# Designing a minibinder against the Ig-like domain of papilin

How does a helical protein grip a β-sheet rich in small, polar side chains? This site on the Ig-like C2-type domain of human papilin mixes serines and asparagines with arginine, tyrosine and a few aliphatic residues. A binder must compensate for the water it strips from these polar groups.

Target: LTISGLPPTVTVPEGDTARLLCVVAGESVNIRWSRNGLPVQADGHRVHQSPDGTLLIYNLRARDEGSYTCSAYQGSQAVSRSTEVK

Starting 93-residue binder: MSALEGLAFFLINAFEAEKHGLLEEYLDYIGDYYMSEMAPGDRGLIRYHVRVLKRLSKEGRERFREVFVEIMKMNVSEEEALRKLEEALEEAQ

The predicted pose of the binder on its target:
Amino acid sequence: LTISGLPPTVTVPEGDTARLLCVVAGESVNIRWSRNGLPVQADGHRVHQSPDGTLLIYNLRARDEGSYTCSAYQGSQAVSRSTEVK
Amino acid sequence: MSALEGLAFFLINAFEAEKHGLLEEYLDYIGDYYMSEMAPGDRGLIRYHVRVLKRLSKEGRERFREVFVEIMKMNVSEEEALRKLEEALEEAQ
């Protein structure tokens, strides 16, 4: 179980959209996101998680900066990867 | 979410929060999240981990984190993974 597509740092101009990819091969993979350890709640407005697991943050603000962690789950296995959003 | 997935997500986030100096705040706050997202029978699992993580030394938490990562690479039953995690947590104390 391996996460790809998530660089160690993502730089996004203020006001733009951050696209945080979490690419995991296989079926029945659950993907969850957190920021600085706090679960990210997709509000369907500014913060959205796509069916493929990508986290989208529209109209990025300074307060959205932080360490974002993608966690992938399959069967008894779990893996995580983090990226800094600036 | 399942007991194993919920516990794993809780632990991943606890270790990330610790990297940012937020572990105590995380352990105090996040319990409500997992109480709402997990089945009632599984809530004791999270409470037990919160209690032990608060008591562990920094070195104990790091030892547990290392074993946790290895356990989550295994392809075993949910029950076996949970048992291994409990053993690892007790050994870190």

Every verdict on binding is a prediction drawn from a modelled interface, so structures and outcomes alike are computed, not measured. Each round makes swaps in the parent, the best binder so far.

## Round 1: E5→N, F9→W, Y29→L

Binder E5 hydrogen-bonds to target N30 and forms a salt bridge with target R32. F9 rests against target R32, P39 and Y73; Y29 has no steady contact. How does this variant stack up against the parent?

Result: Behind it in predicted binding. W9 reaches target W33, S34 and S71, but N5 loses both polar links, which may outweigh the new packing.

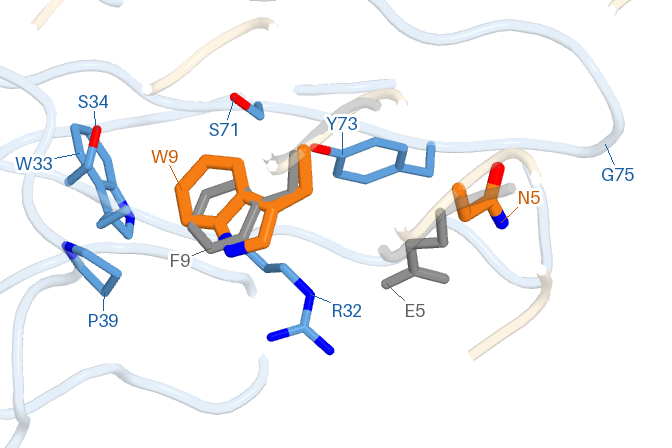
F9→W and E5→N near target R32, S34 and Y73, with old side chains gray, new ones orange and target residues blue. These views use one predicted model apiece and draw its polar contacts as dashes; the description keeps to bonds found in a majority of the models.

## Round 2: Y29→E

Binder Y29, on helix 2, makes no lasting target contact. Before ordering the glutamate variant, would you expect better or worse binding?

Result: Better, by prediction, and this becomes the parent. E29 finds no steady partner either, so the effect seems indirect. Binder F9 trades target P39 for N30 and S71, L4 gains target Y73, and E5 loses its salt bridge.

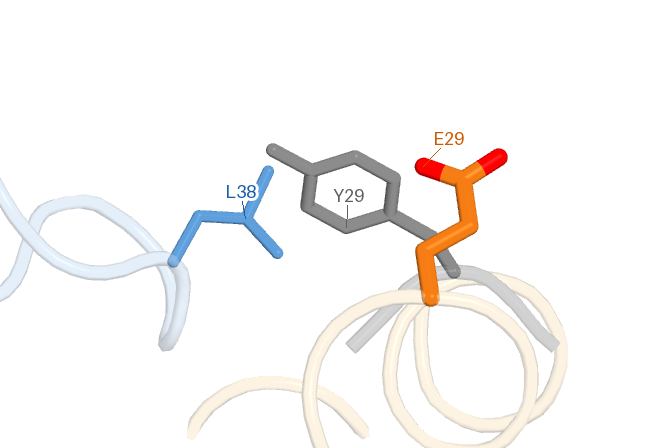
Y29→E near target L38.

## Round 3: E16→M

Binder E16 leans on target T69. How does binding shift, if at all, with methionine?

Result: Predicted binding hardly moves, and the parent stays. M16 also meets target T69, suggesting that this contact needs no charge.

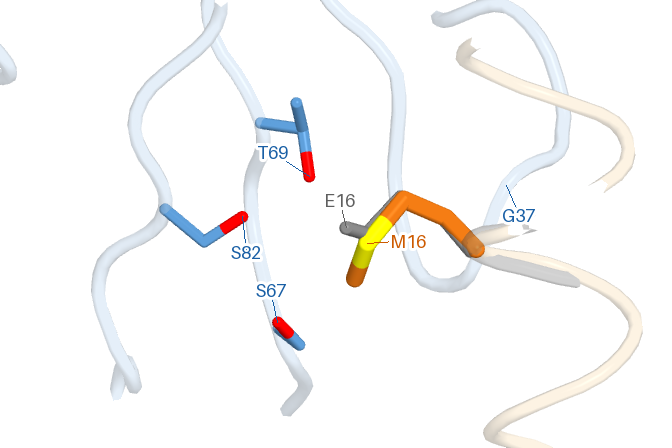
E16→M near target S67, T69 and S82.

## Round 4: E5→M, F9→W, I12→W

Binder E5 bonds to target N30, F9 covers target N30, R32, S71 and Y73, and I12 touches target S71 and S80. Do these swaps compromise binding?

Result: Yes, severely, in the prediction. No reliable bound arrangement emerges. Two tryptophans may crowd the sheet, but the loss of E5 could also matter.

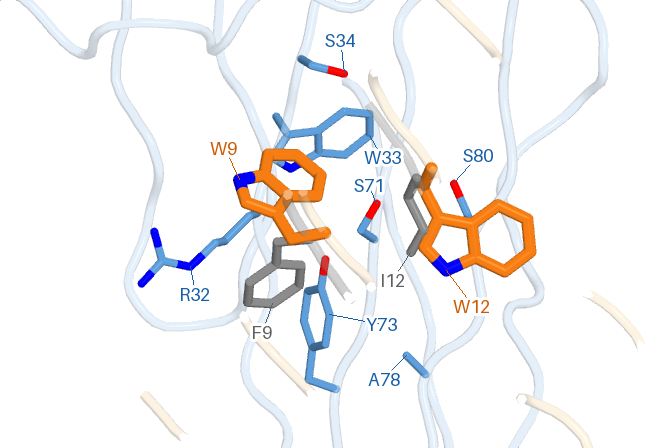
F9→W and I12→W near target R32, S71, Y73 and S80.

## Round 5: E29→Y, I71→V

Neither binder E29 nor I71 consistently touches the target. Where does this variant stand against the parent?

Result: Far behind in predicted binding. Neither new residue makes steady contact, and the contact shifts of round 2 reverse. Losing E29 probably contributes, though shortening I71 may too.

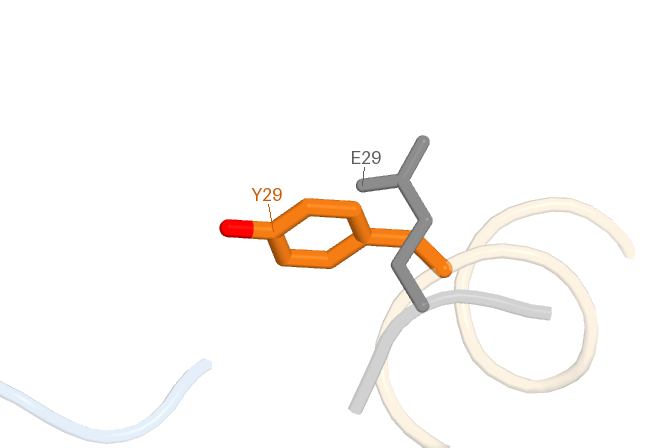
E29→Y, with no target residue close enough to draw.

## Round 6: E5→Y, F9→H, E16→L

Binder E5 and F9 both touch target N30 and Y73, while E16 meets target T69. Would ordering this variant get you a better or worse binder?

Result: A much worse one, as modelled, with no trustworthy placement. Since position 16 tolerates methionine, suspicion falls more on positions 5 and 9.

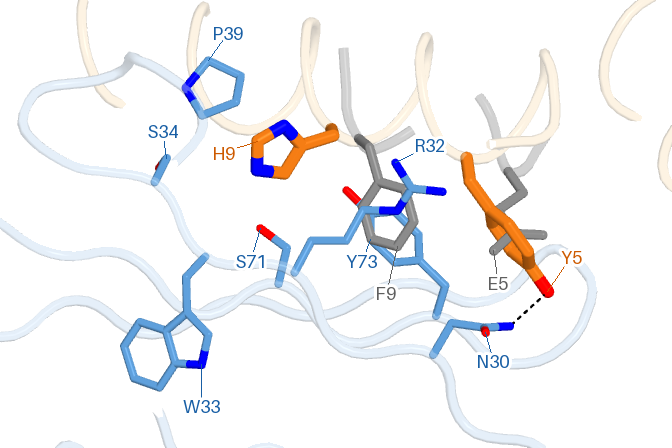
F9→H and E5→Y near target N30, R32 and Y73.

## Round 7: N13→D, A17→I

Binder N13 hydrogen-bonds to target S34, and A17 only grazes target N36 and G37. Which way, if either, does binding move?

Result: Predicted binding moves upward, and both swaps carry forward. D13 keeps the bond, I17 packs against target G37 and L38, and binder Y33 gains a hydrogen bond to target R32. A charged acceptor or added nonpolar contact could explain the gain.

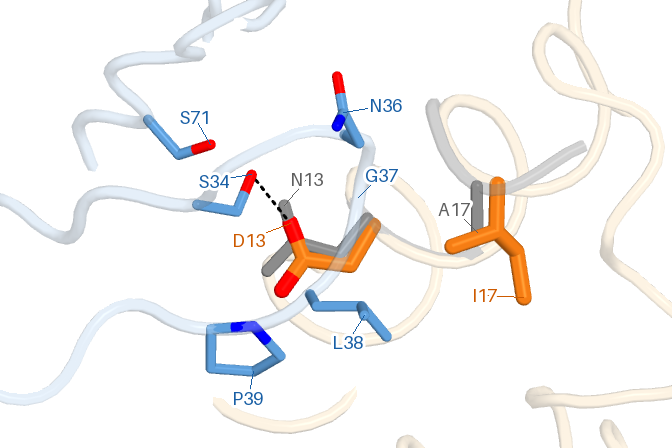
N13→D and A17→I near target S34, G37 and L38.

## Round 8: A8→S, M72→Q

Binder A8 sits against target Y73. M72 lies on target Q77 and A78, bonding backbone to backbone with the latter. Is binding compromised?

Result: Yes, the predicted loss is large. S8 still touches target Y73, but Q72 keeps only its packing on target A78. Both positions may prefer nonpolar side chains.

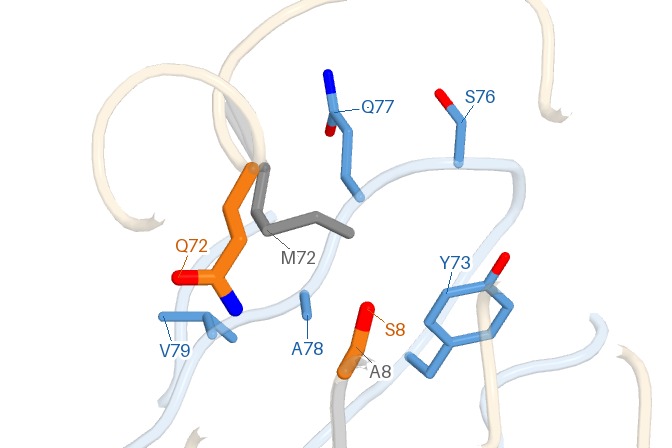
M72→Q and A8→S near target Y73, Q77 and A78.

## Round 9: M1→D, H20→T, K73→S

Binder M1 brushes target R32, H20 rests on target N36, and K73 has a backbone hydrogen bond with target Q77. How does this variant compare with the parent?

Result: It trails far behind in computed binding. D1 and T20 lack steady contacts, and S73 scarcely reaches target Q77. Loosening both ends of the site is a plausible cause.

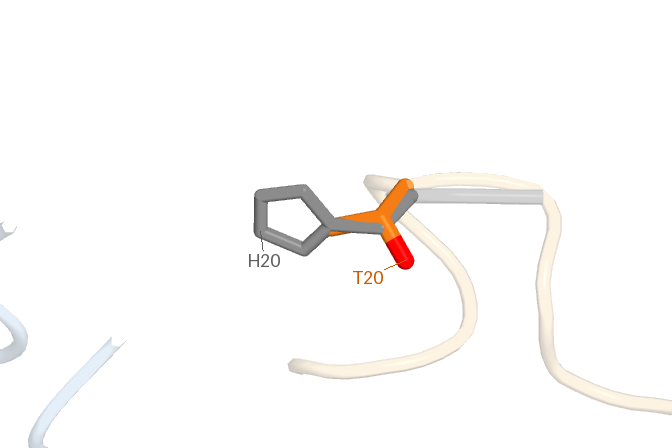
H20→T, with the parent laid onto the new pose and no target residue near enough to draw.

## Round 10: I12→S, Y33→K

Binder I12 covers target S71 and S80; Y33 bonds to target R32 and touches target P39 and Q41. If you order this variant, should it bind better or worse?

Result: Far worse; predicted binding drops and the placement is uncertain. Serine offers less packing, and lysine might repel target R32.

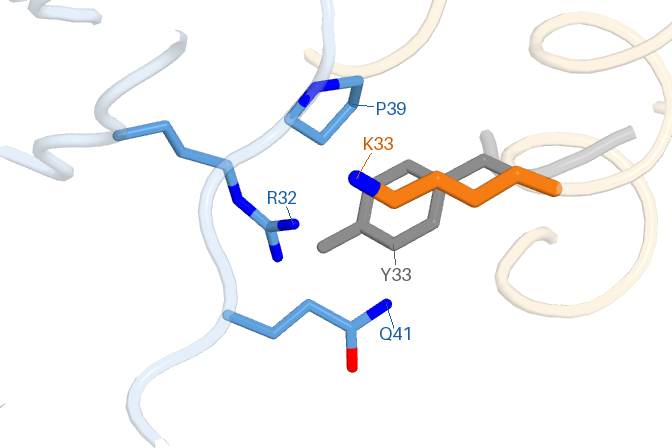
Y33→K, laid onto the parent's pose, near target R32, P39 and Q41.

## Round 11: F9→I, D13→A, V76→E

Binder F9 spans target N30, R32, S71 and Y73. D13 bonds to target S34, and V76 has a backbone bond with target S76. Does binding shift?

Result: Sharply downward, by prediction, leaving no dependable contacts to read. Removing both an aromatic ring and a hydrogen-bond acceptor may unseat helix 1.

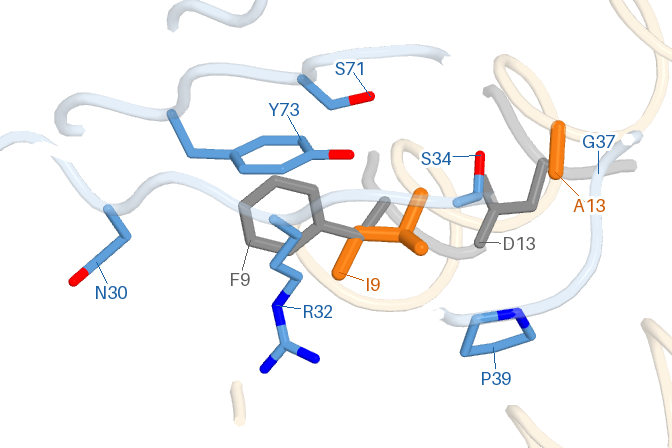
F9→I and D13→A near target R32, S34 and Y73.

## Round 12: I17→A, G41→E, V69→E

Binder I17 contacts target G37 and L38, while G41 and V69 have no steady target partners. Does this combination compromise binding?

Result: No, it is a predicted improvement and becomes the parent. A17 only skims the target, and neither glutamate makes steady contact. Binder Y26 gains target N36 and E29 gains target L38, but the contacts do not reveal which swap helps.

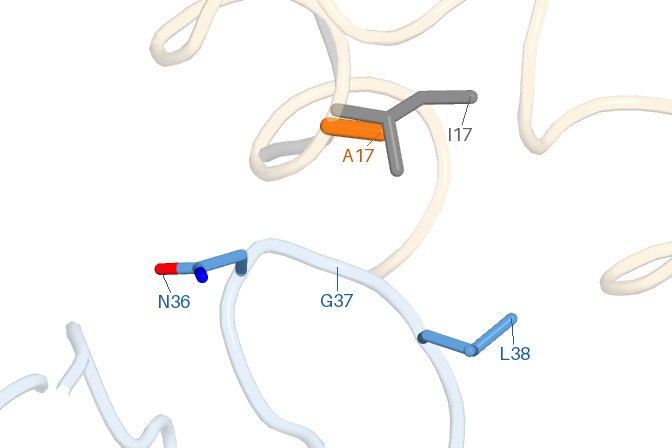
I17→A near target N36, G37 and L38.

## Round 13: Y33→Q

Binder Y33 bonds to target R32 and lies against target P39 and Q41. How does glutamine stack up?

Result: Roughly level in predicted binding, so Y33 stays. Q33 still touches target P39 and hydrogen-bonds to target Q41, perhaps trading one polar link for another.

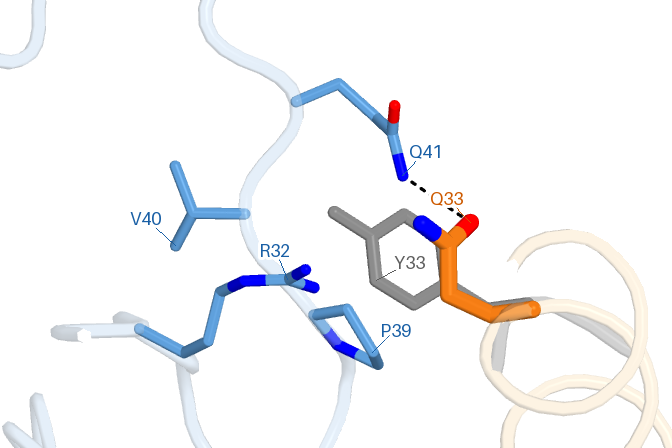
Y33→Q near target R32, P39 and Q41.

## Round 14: V76→I

Binder V76, in a loop, now just grazes target S76. Weighing an order, would you expect isoleucine to bind better or worse?

Result: Neither; modelled binding is about the same, and the parent stays. I76 makes equally faint contact, so its extra carbon probably adds little.

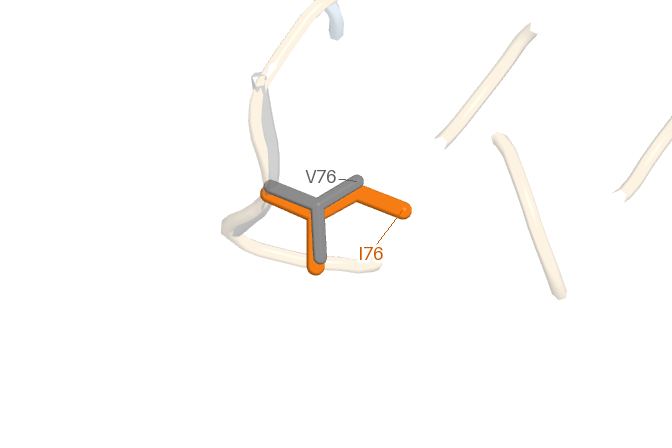
V76→I, with no target residue within drawing range.

## Round 15: V76→L

Leucine replaces the same binder valine at the fringe of target S76. How does binding shift, if at all?

Result: It shows no real predicted shift, and V76 remains. L76 also hardly reaches the target. Binder E78 loses its hydrogen bond to target Y73, as it does with Y33→Q, suggesting that bond is dispensable.

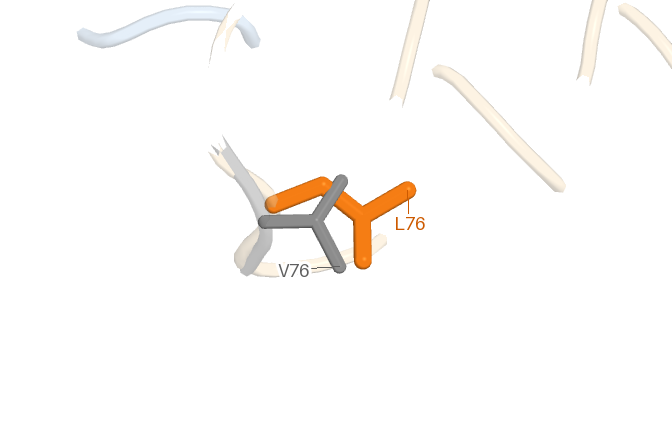
V76→L, with no target residue close enough to show.

## Round 16: E5→F, Y33→N

Binder E5 hydrogen-bonds to target N30, and Y33 to target R32. Do these swaps compromise binding?

Result: Yes, predicted binding falls steeply, and no convincing complex forms. Because position 33 tolerates glutamine, E5→F is the likelier cause, though the shorter asparagine may contribute.

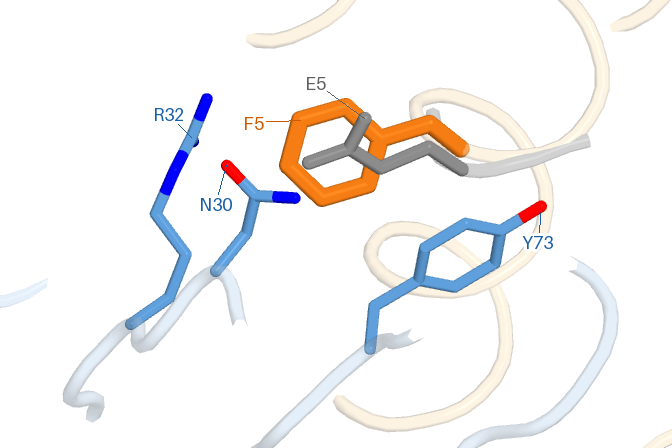
E5→F near target N30, R32 and Y73.

## What this target wants from a binder

The best design comes from round 12 and is predicted to bind far better than the start. It carries Y29→E, N13→D, G41→E and V69→E.

Final binder: MSALEGLAFFLIDAFEAEKHGLLEEYLDEIGDYYMSEMAPEDRGLIRYHVRVLKRLSKEGRERFREVFEEIMKMNVSEEEALRKLEEALEEAQ

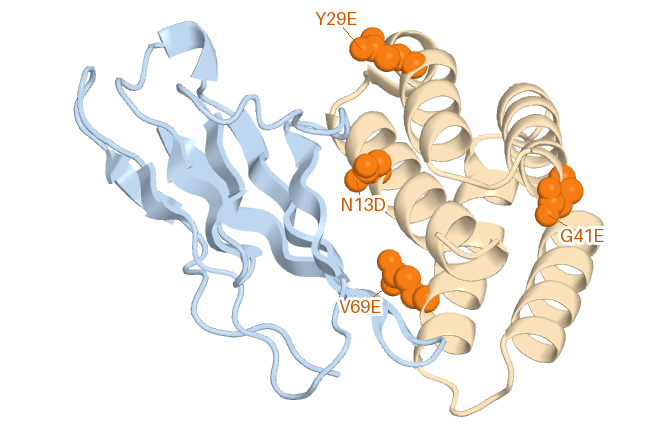
The final complex, with the target pale blue, the binder pale orange and side chains that differ from the start as orange spheres.

The predictions favor a helix 1 with a nonpolar middle: small A8, aromatic F9 and branched I12 together cover target S71, Y73 and S80. Hydrogen-bond acceptors flank them, E5 for target N30 and D13 for target S34. On helix 2, Y26, E29, Y33 and Y34 cover the target loop around L38 and P39, while binder E37 pairs with target R32. Binder residues 72 to 74 add backbone bonds to target Q77 and A78, with M72 supplying packing.

Binder position 16 accepts methionine, 33 accepts glutamine, and 76 accepts larger aliphatic residues. Every retained swap adds an acid, although E41 and E69 have no clear role in the contacts.

The predictions disfavor replacing binder E5, F9 or I12, making A8 and M72 polar, or trimming H20 and K73. These warnings all come from combined swaps, so each position's share remains uncertain.